The target was a DUF3887 domain-containing protein from Pseudoalteromonas, possibly just one domain of it.

Target sequence: MKQLSLNLAALGFLVTSSVAYADYTAELEIDRMQDTPFKECSDYTFRQVMNNFFTELTWDYLTSDWGRNYINIDGYVEEEGEKFDFLLQYEVKSDGTFEFNAMEFLGKAKDDSFIIMMLDKICYHSTSD

Starting nanobody, numbered sequentially along the chain: QVQLVESGGGLVQAGGSLRLSCVVSGSNFSSDSLGWYRQAPGKQRELVAAILISGSLYYVDSVKGRFTISKDNAKKTVYLQMNSLKPEDTADYFCNLLGGFGNQPPVWGQGTQVTVSS

Predicted starting complex, target first:
Amino acid sequence: MKQLSLNLAALGFLVTSSVAYADYTAELEIDRMQDTPFKECSDYTFRQVMNNFFTELTWDYLTSDWGRNYINIDGYVEEEGEKFDFLLQYEVKSDGTFEFNAMEFLGKAKDDSFIIMMLDKICYHSTSD
Amino acid sequence: QVQLVESGGGLVQAGGSLRLSCVVSGSNFSSDSLGWYRQAPGKQRELVAAILISGSLYYVDSVKGRFTISKDNAKKTVYLQMNSLKPEDTADYFCNLLGGFGNQPPVWGQGTQVTVSS
């Protein structure tokens, strides 16, 4: 857990408490997303499909400069001895749903056809093996 | 190396039908996600229809109910049946794999021109 340089204990700084609360909220939102059904194959949760398809997963909660909240899922796929870096980003909506926002492959934004194919592959991997 | 050969385009009046074919070689056809794209002059290439590896079908909203994608694994051929054609369907049509993870150069066929007159 990274504390944003505001984690001071002396005198119980309110800023330190705010940072700790924000970290707790991020952990709760990530956990809630992980237990949410994956839209492309709703018999499986995000936790299941992402862990089945990717290696070295990292989940990060962030707020944009414009106050919108996102969860980044960073992972790797190994094929023929090569690692391929993926980033999936979902927006955390005010109604509590998670909406797909963007996908990067090897650090580059991908178009709708690549995204459609990849989300299908992520689901298919969990169903077939 | 994957090769794609499109055919079946032509000039047709609005309301007419065409069936496009695409022969795919150099891939494991049955295990690939396959799609039809189109590109009108001055516009970016867009995905029109796809058969995903799961068997699910995708269609862009403007063609739903009018176009049908299908494939024949034995012939390694993907088809696009286009019915109730409109002038806005006028474009070069291309088939392709929906891709994989690699940074391989784009591989496109020559395409097949569809022109719909009013």

Every structure and effect on binding described here came from a model's predictions, and none was measured.

## Round 1: position 101

We begin in the nanobody's CDR3, with F to N at position 101. The phenylalanine had rested against the target's V77, E79, F84, F86, F105 and M118. The predicted effect was positive, and this design became the current lead.

The asparagine made no lasting contact with the target. Instead the binder shifted, and its I53 picked up the target's K121. The contacts don't readily explain why giving up so much packing helped, though perhaps the phenylalanine had held the nanobody in a less favorable position.

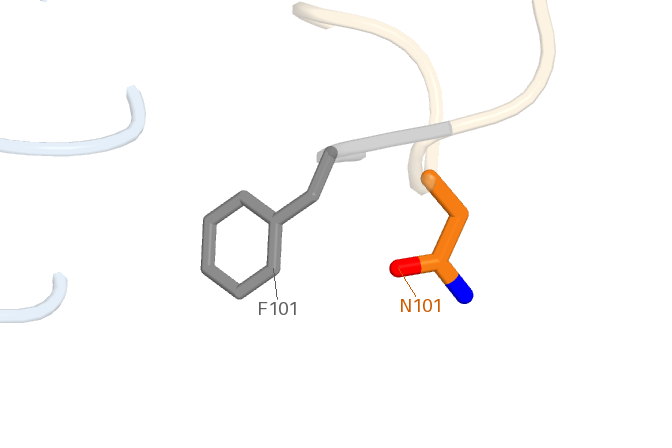
F to N at position 101, with no target residue near enough to draw; in the close-ups the old side chain is gray, the new one orange and target residues blue. The close-ups each come from a single predicted structure, whose polar contacts are dashed; the text goes by what most predictions agree on, which may be fewer bonds.

## Round 2: position 54

Next came S to G at position 54, in CDR2. This serine hydrogen-bonded to the target's D120, through its backbone as well as its side chain, and lay against Y124. Predicted affinity fell sharply, so the serine stayed.

The model could no longer place the binder reliably. Glycine has no hydroxyl to offer the aspartate and makes a loop floppier, either of which may have undone the attachment.

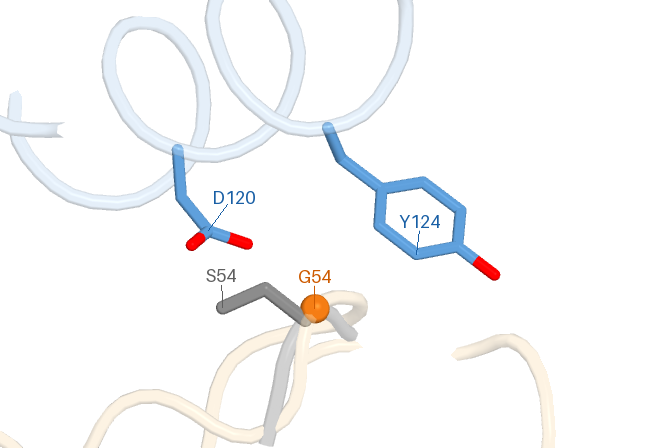
S to G at position 54, overlaid on the earlier pose beside target D120 and Y124.

## Round 3: position 58

Also in CDR2, the change was Y to M at position 58, where the tyrosine leaned on the target's I116. The variant ranked worse and was set aside.

Methionine still reached I116, and as the binder moved, its L98 did too. But binder L47 lost target S113, and binder I53 lost K121. A flexible chain probably braced this spot less well than a flat ring.

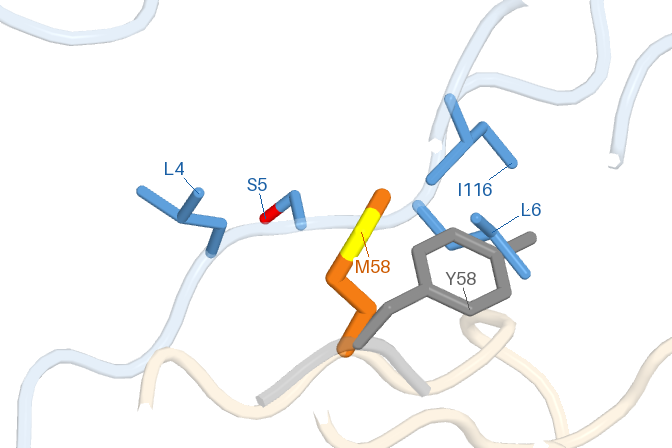
Y to M at position 58, with target L4, S5, L6 and I116.

## Round 4: position 33

Over in CDR1, the change was S to P at position 33. The serine sat against the target's M117. Proline came out far behind in the prediction and was dropped.

No dependable complex emerged. Proline restricts the backbone and removes its amide hydrogen, so it may have distorted the binder where it met M117.

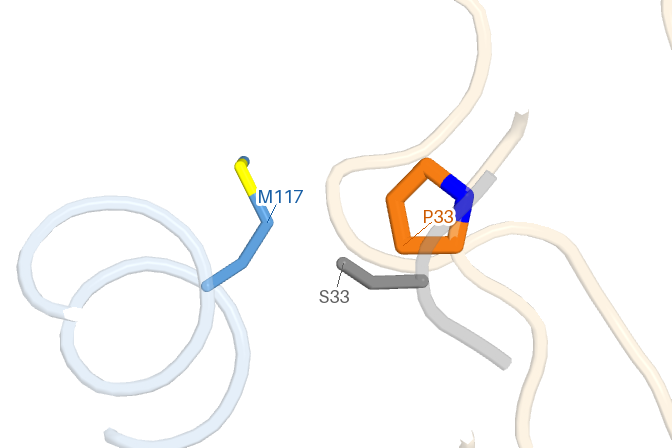
S to P at position 33, next to target M117.

## Round 5: position 54

This round tried S to Y at position 54, replacing the serine that bonded to target D120 and touched Y124. The design scored far below the current lead.

Its placement on the target was uncertain. Tyrosine does have a hydroxyl, but at the far end of a large ring, presumably too distant to stand in for serine's.

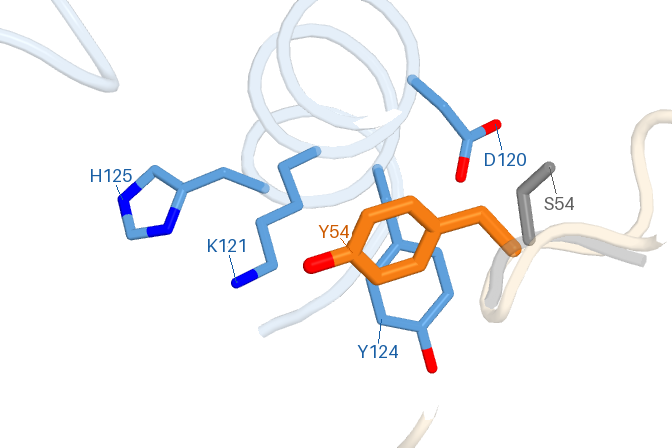
S to Y at position 54, superimposed on the earlier pose with target D120, K121, Y124 and H125.

## Round 6: position 99

In CDR3 came G to W at position 99. The glycine only grazed the target's S113, F114 and M117. The predicted effect was strongly negative, and glycine was kept.

The model found no convincing arrangement for the pair. Light contact can look like room to grow, but here it may have meant that the backbone already ran too close to the target's helix to admit a large ring.

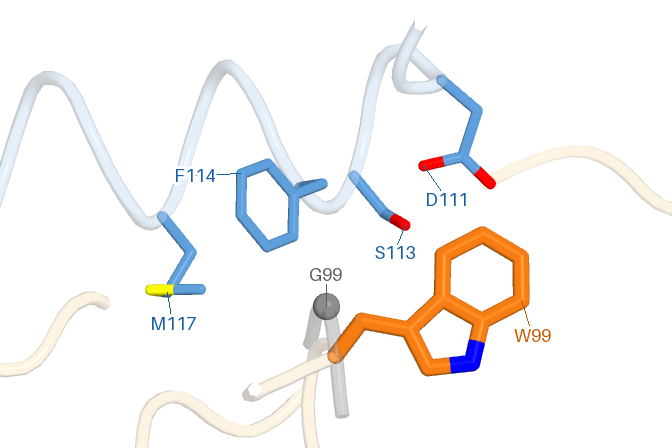
G to W at position 99, laid over the earlier pose near target D111, S113, F114 and M117.

## Round 7: position 53

Back in CDR2, the change was I to F at position 53. The isoleucine touched the target's K121 and Y124, while its backbone hydrogen-bonded to D120. This one came out behind in the prediction and was not kept.

The binder shifted, and phenylalanine held on to Y124 alone. The rigid ring seems to have cost the loop its backbone bond to D120, along with the K121 contact.

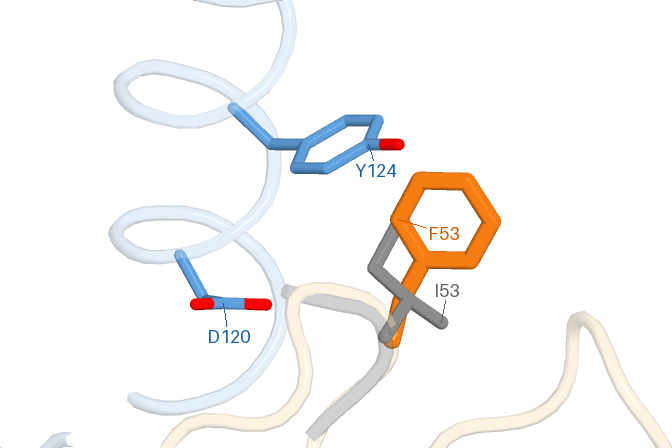
I to F at position 53, with target D120 and Y124.

## Round 8: position 58

Here the change was Y to T at position 58, taking away the ring that lay on target I116. Predicted affinity fell a long way, leaving the current lead in place.

There was no trustworthy pose to inspect. Threonine is short and branched, and likely could not supply the broad surface that tyrosine offered, or even methionine's reach.

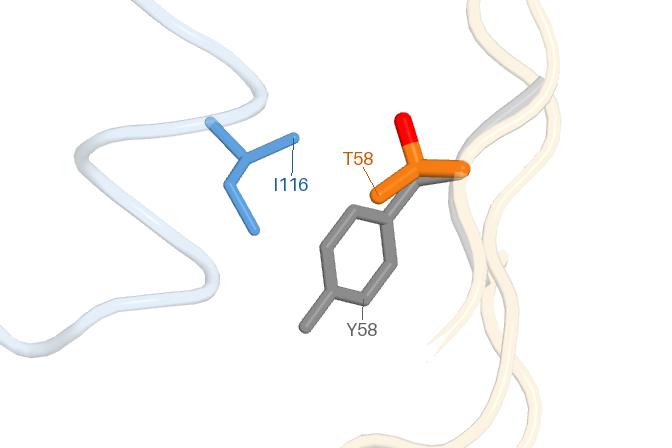
Y to T at position 58, set on the earlier pose alongside target I116.

## Round 9: position 99

Then came G to Y at position 99, the glycine that brushed target S113, F114 and M117. The variant ranked much worse and was discarded.

As with tryptophan, the binding geometry was unresolved. The smaller ring may still have been too bulky, or the loop may have needed a backbone conformation that only glycine adopts easily.

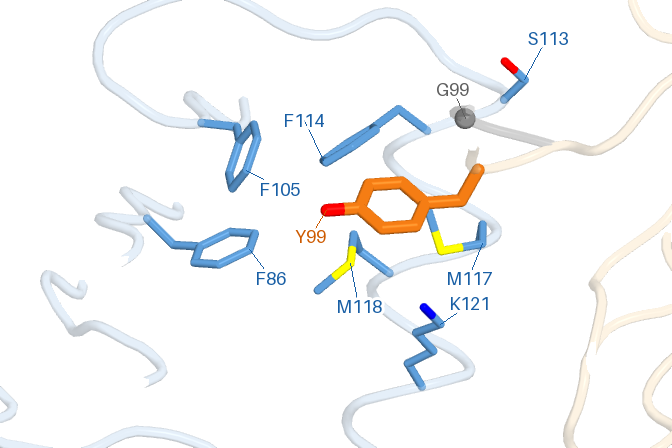
G to Y at position 99, overlaid on the earlier pose among target F86, F105, S113, F114, M117, M118 and K121.

## Round 10: position 98

One residue earlier in CDR3, the change was L to D at position 98. The leucine nestled against the target's M117. Aspartate scored below the current lead, so leucine remained.

Yet the shifted binder had gained contacts. D98 still touched M117 and formed a salt bridge with target K121. Binder G100 bonded to K121 through its backbone, N101 hydrogen-bonded to target E79, and N103 met target F84. These gains don't explain the result. One possibility is that stripping water from a charge beside a greasy methionine cost more than the new bonds returned.

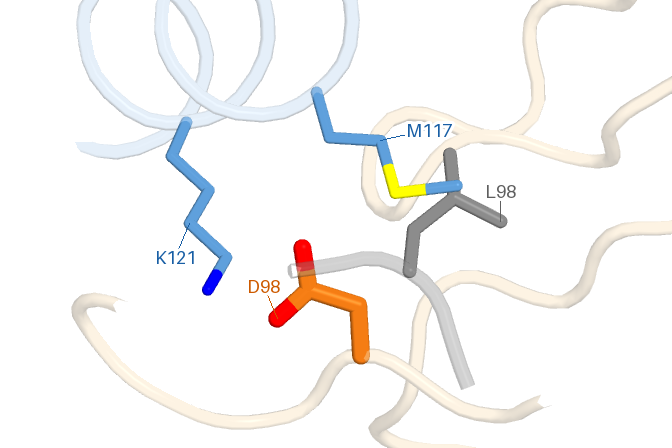
L to D at position 98, with target M117 and K121.

## Round 11: position 99

The next change was G to L at position 99, again at the point of light contact with target S113, F114 and M117. Leucine finished far behind in the prediction, and glycine stayed.

The model could not settle on a binding mode. So the trouble went beyond aromatic rings, which pointed to a need for glycine's small size or backbone freedom.

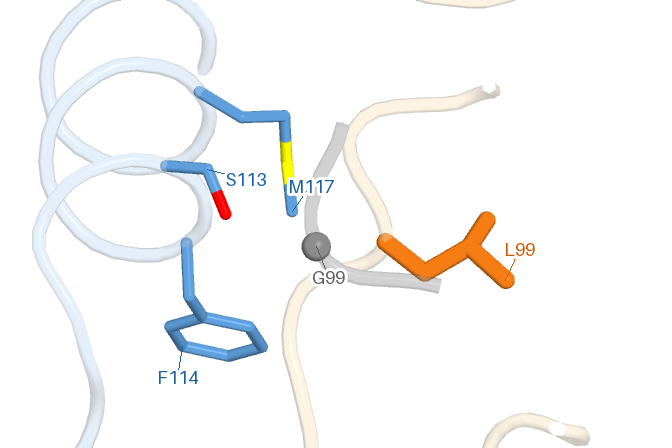
G to L at position 99, superimposed on the earlier pose by target S113, F114 and M117.

## Round 12: position 54

This time it was S to V at position 54, the partner of target D120 and neighbor of Y124. The predicted effect was heavily negative, and the change was dropped.

No reliable pose was found. Valine is fairly small but cannot hydrogen-bond through its side chain. Together, glycine, tyrosine and valine suggested that D120 needed a hydroxyl held close to the binder's backbone.

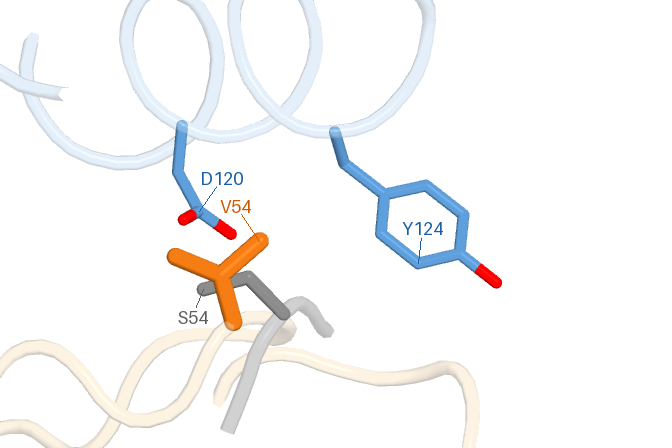
S to V at position 54, beside target D120 and Y124.

## Round 13: position 53

Next door, the change was I to E at position 53. The isoleucine had contacted target K121 and Y124, with a backbone bond to D120. Predicted affinity rose, and this design took over as the current lead.

Glutamate preserved the D120 bond and the Y124 contact. It also made a salt bridge with K121, and both touched and hydrogen-bonded to target H125. Unlike phenylalanine, it apparently suited these polar neighbors without disturbing the loop. And unlike the aspartate at 98, it reached K121 without placing a charge against M117.

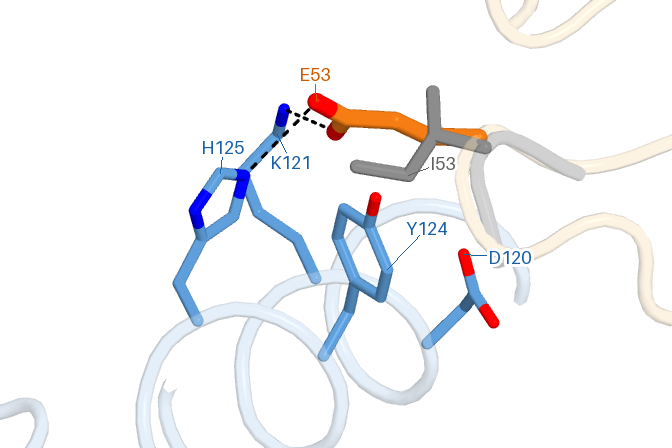
I to E at position 53, with target D120, K121, Y124 and H125.

## Round 14: position 102

In CDR3, the change was G to W at position 102. This glycine had no consistent contact with the target. Tryptophan came out ahead in the prediction and joined N101 and E53 in the current lead.

The binder repositioned, with the ring lying against target F105, F114, M117, M118 and K121, and the backbone hydrogen-bonding to K110. Covering that largely hydrophobic patch probably drove the gain. Notice that the same substitution had fared very differently at 99, where the glycine was already near the target.

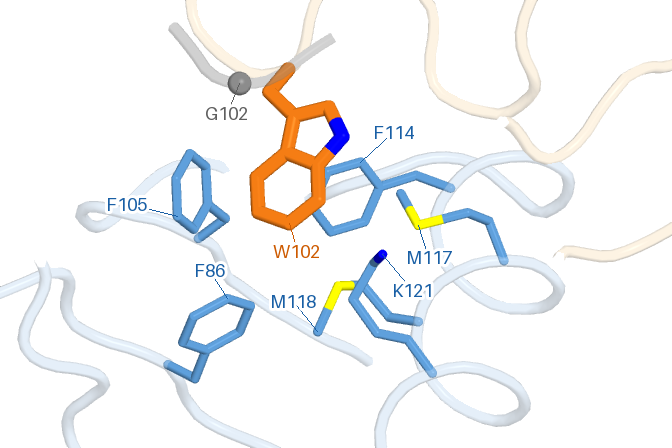
G to W at position 102, among target F86, F105, F114, M117, M118 and K121.

## Round 15: position 58

Then came Y to F at position 58, removing the hydroxyl from the ring on target I116. Predicted affinity was essentially unchanged, and tyrosine was retained.

Phenylalanine met I116 as well. Taken with methionine and threonine, this suggested that the ring mattered and its hydroxyl did not.

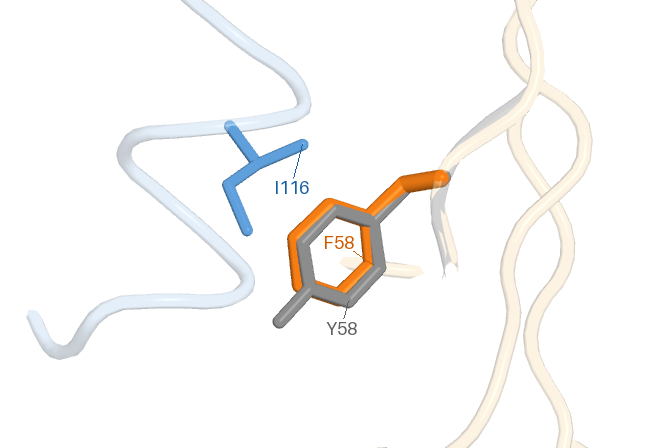
Y to F at position 58, next to target I116.

## Round 16: position 56

Nearby in CDR2, the change was S to K at position 56, where the serine only skimmed target D120. The variant ranked about level with the current lead and was not adopted.

Lysine hydrogen-bonded to the backbone of target E40, while binder Y58 lost touch with I116. The gain and loss may have canceled. Alternatively, the ring at 58 may have mattered partly for supporting the binder's own structure.

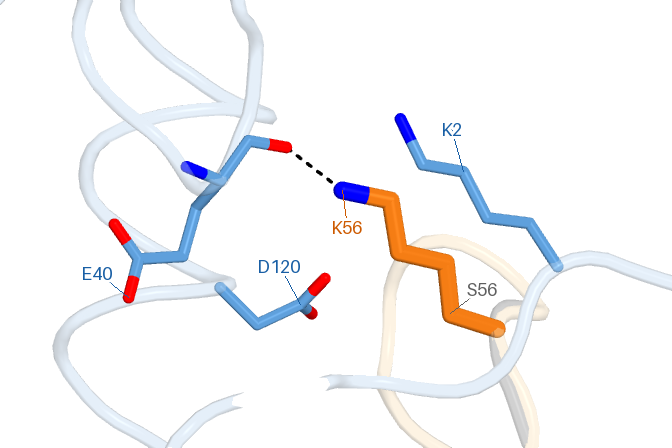
S to K at position 56, with target K2, E40 and D120.

## Round 17: position 104

In CDR3, the change was Q to E at position 104. The glutamine had no regular partner on the target. The predicted effect was neutral, so it stayed.

Glutamate found no partner either, and its added charge presumably had little to act on.

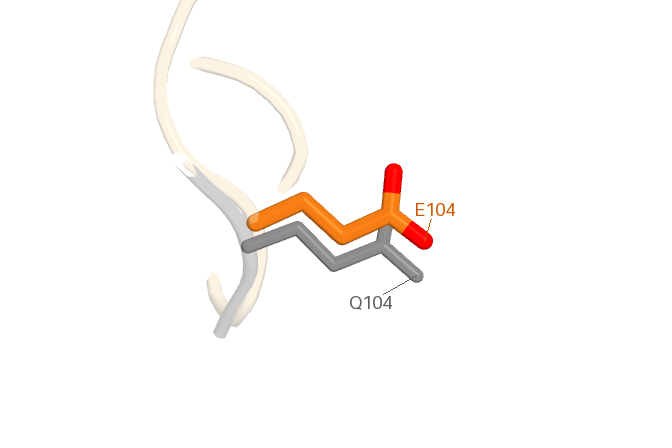
Q to E at position 104, with no target residue close enough to draw.

## Round 18: position 52

Returning to CDR2, the change was L to Y at position 52. The leucine fitted against target I116 and D120. Tyrosine scored far below the current lead and was not carried forward.

The model lost any clear placement for the binder. The larger ring may have crowded the target's helix and pushed binder residues 53 and 54 away from D120.

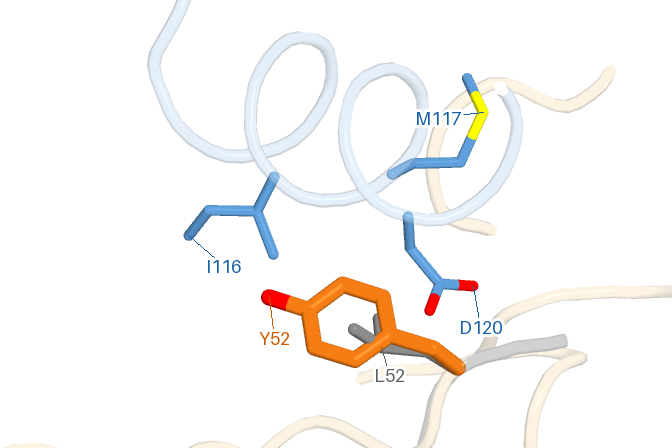
L to Y at position 52, laid over the earlier pose with target I116, M117 and D120.

## What the predictions favored

The best design was the one from round 14, carrying F to N at position 101, I to E at position 53 and G to W at position 102. It ranked far better than the starting nanobody, with a moderately confident predicted interface.

Final sequence: QVQLVESGGGLVQAGGSLRLSCVVSGSNFSSDSLGWYRQAPGKQRELVAAILESGSLYYVDSVKGRFTISKDNAKKTVYLQMNSLKPEDTADYFCNLLGGNWNQPPVWGQGTQVTVSS

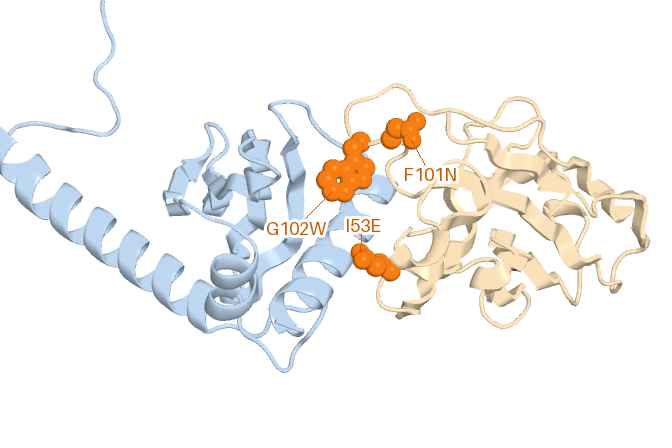
The whole final complex, with the target pale blue, the binder pale orange and the side chains that differ from the start as orange spheres.

The predictions favored a binder that matched both the polar and the greasy parts of the target's helical surface from S113 to H125. On the polar side, CDR2 held target D120 through the backbones of 53 and 54 and the short serine side chain at 54. A glutamate at 53 complemented target K121 and H125.

On the greasy side, the preference was for leucine at 52 and an aromatic ring at 58 beside target I116, and leucine at 98 against M117. Tryptophan at 102 covered the patch around target F105, F114, M117 and M118, while asparagine was preferred to phenylalanine at 101.

The predictions argued against bulk at binder position 99, proline at 33, large rings at 52 or 53, losing the serine at 54 or the ring at 58, and an acid at 98. Added charge at 56 or 104 made little difference. The favored additions were those whose chemistry matched the target surface while the hydrogen bonds to D120 stayed intact.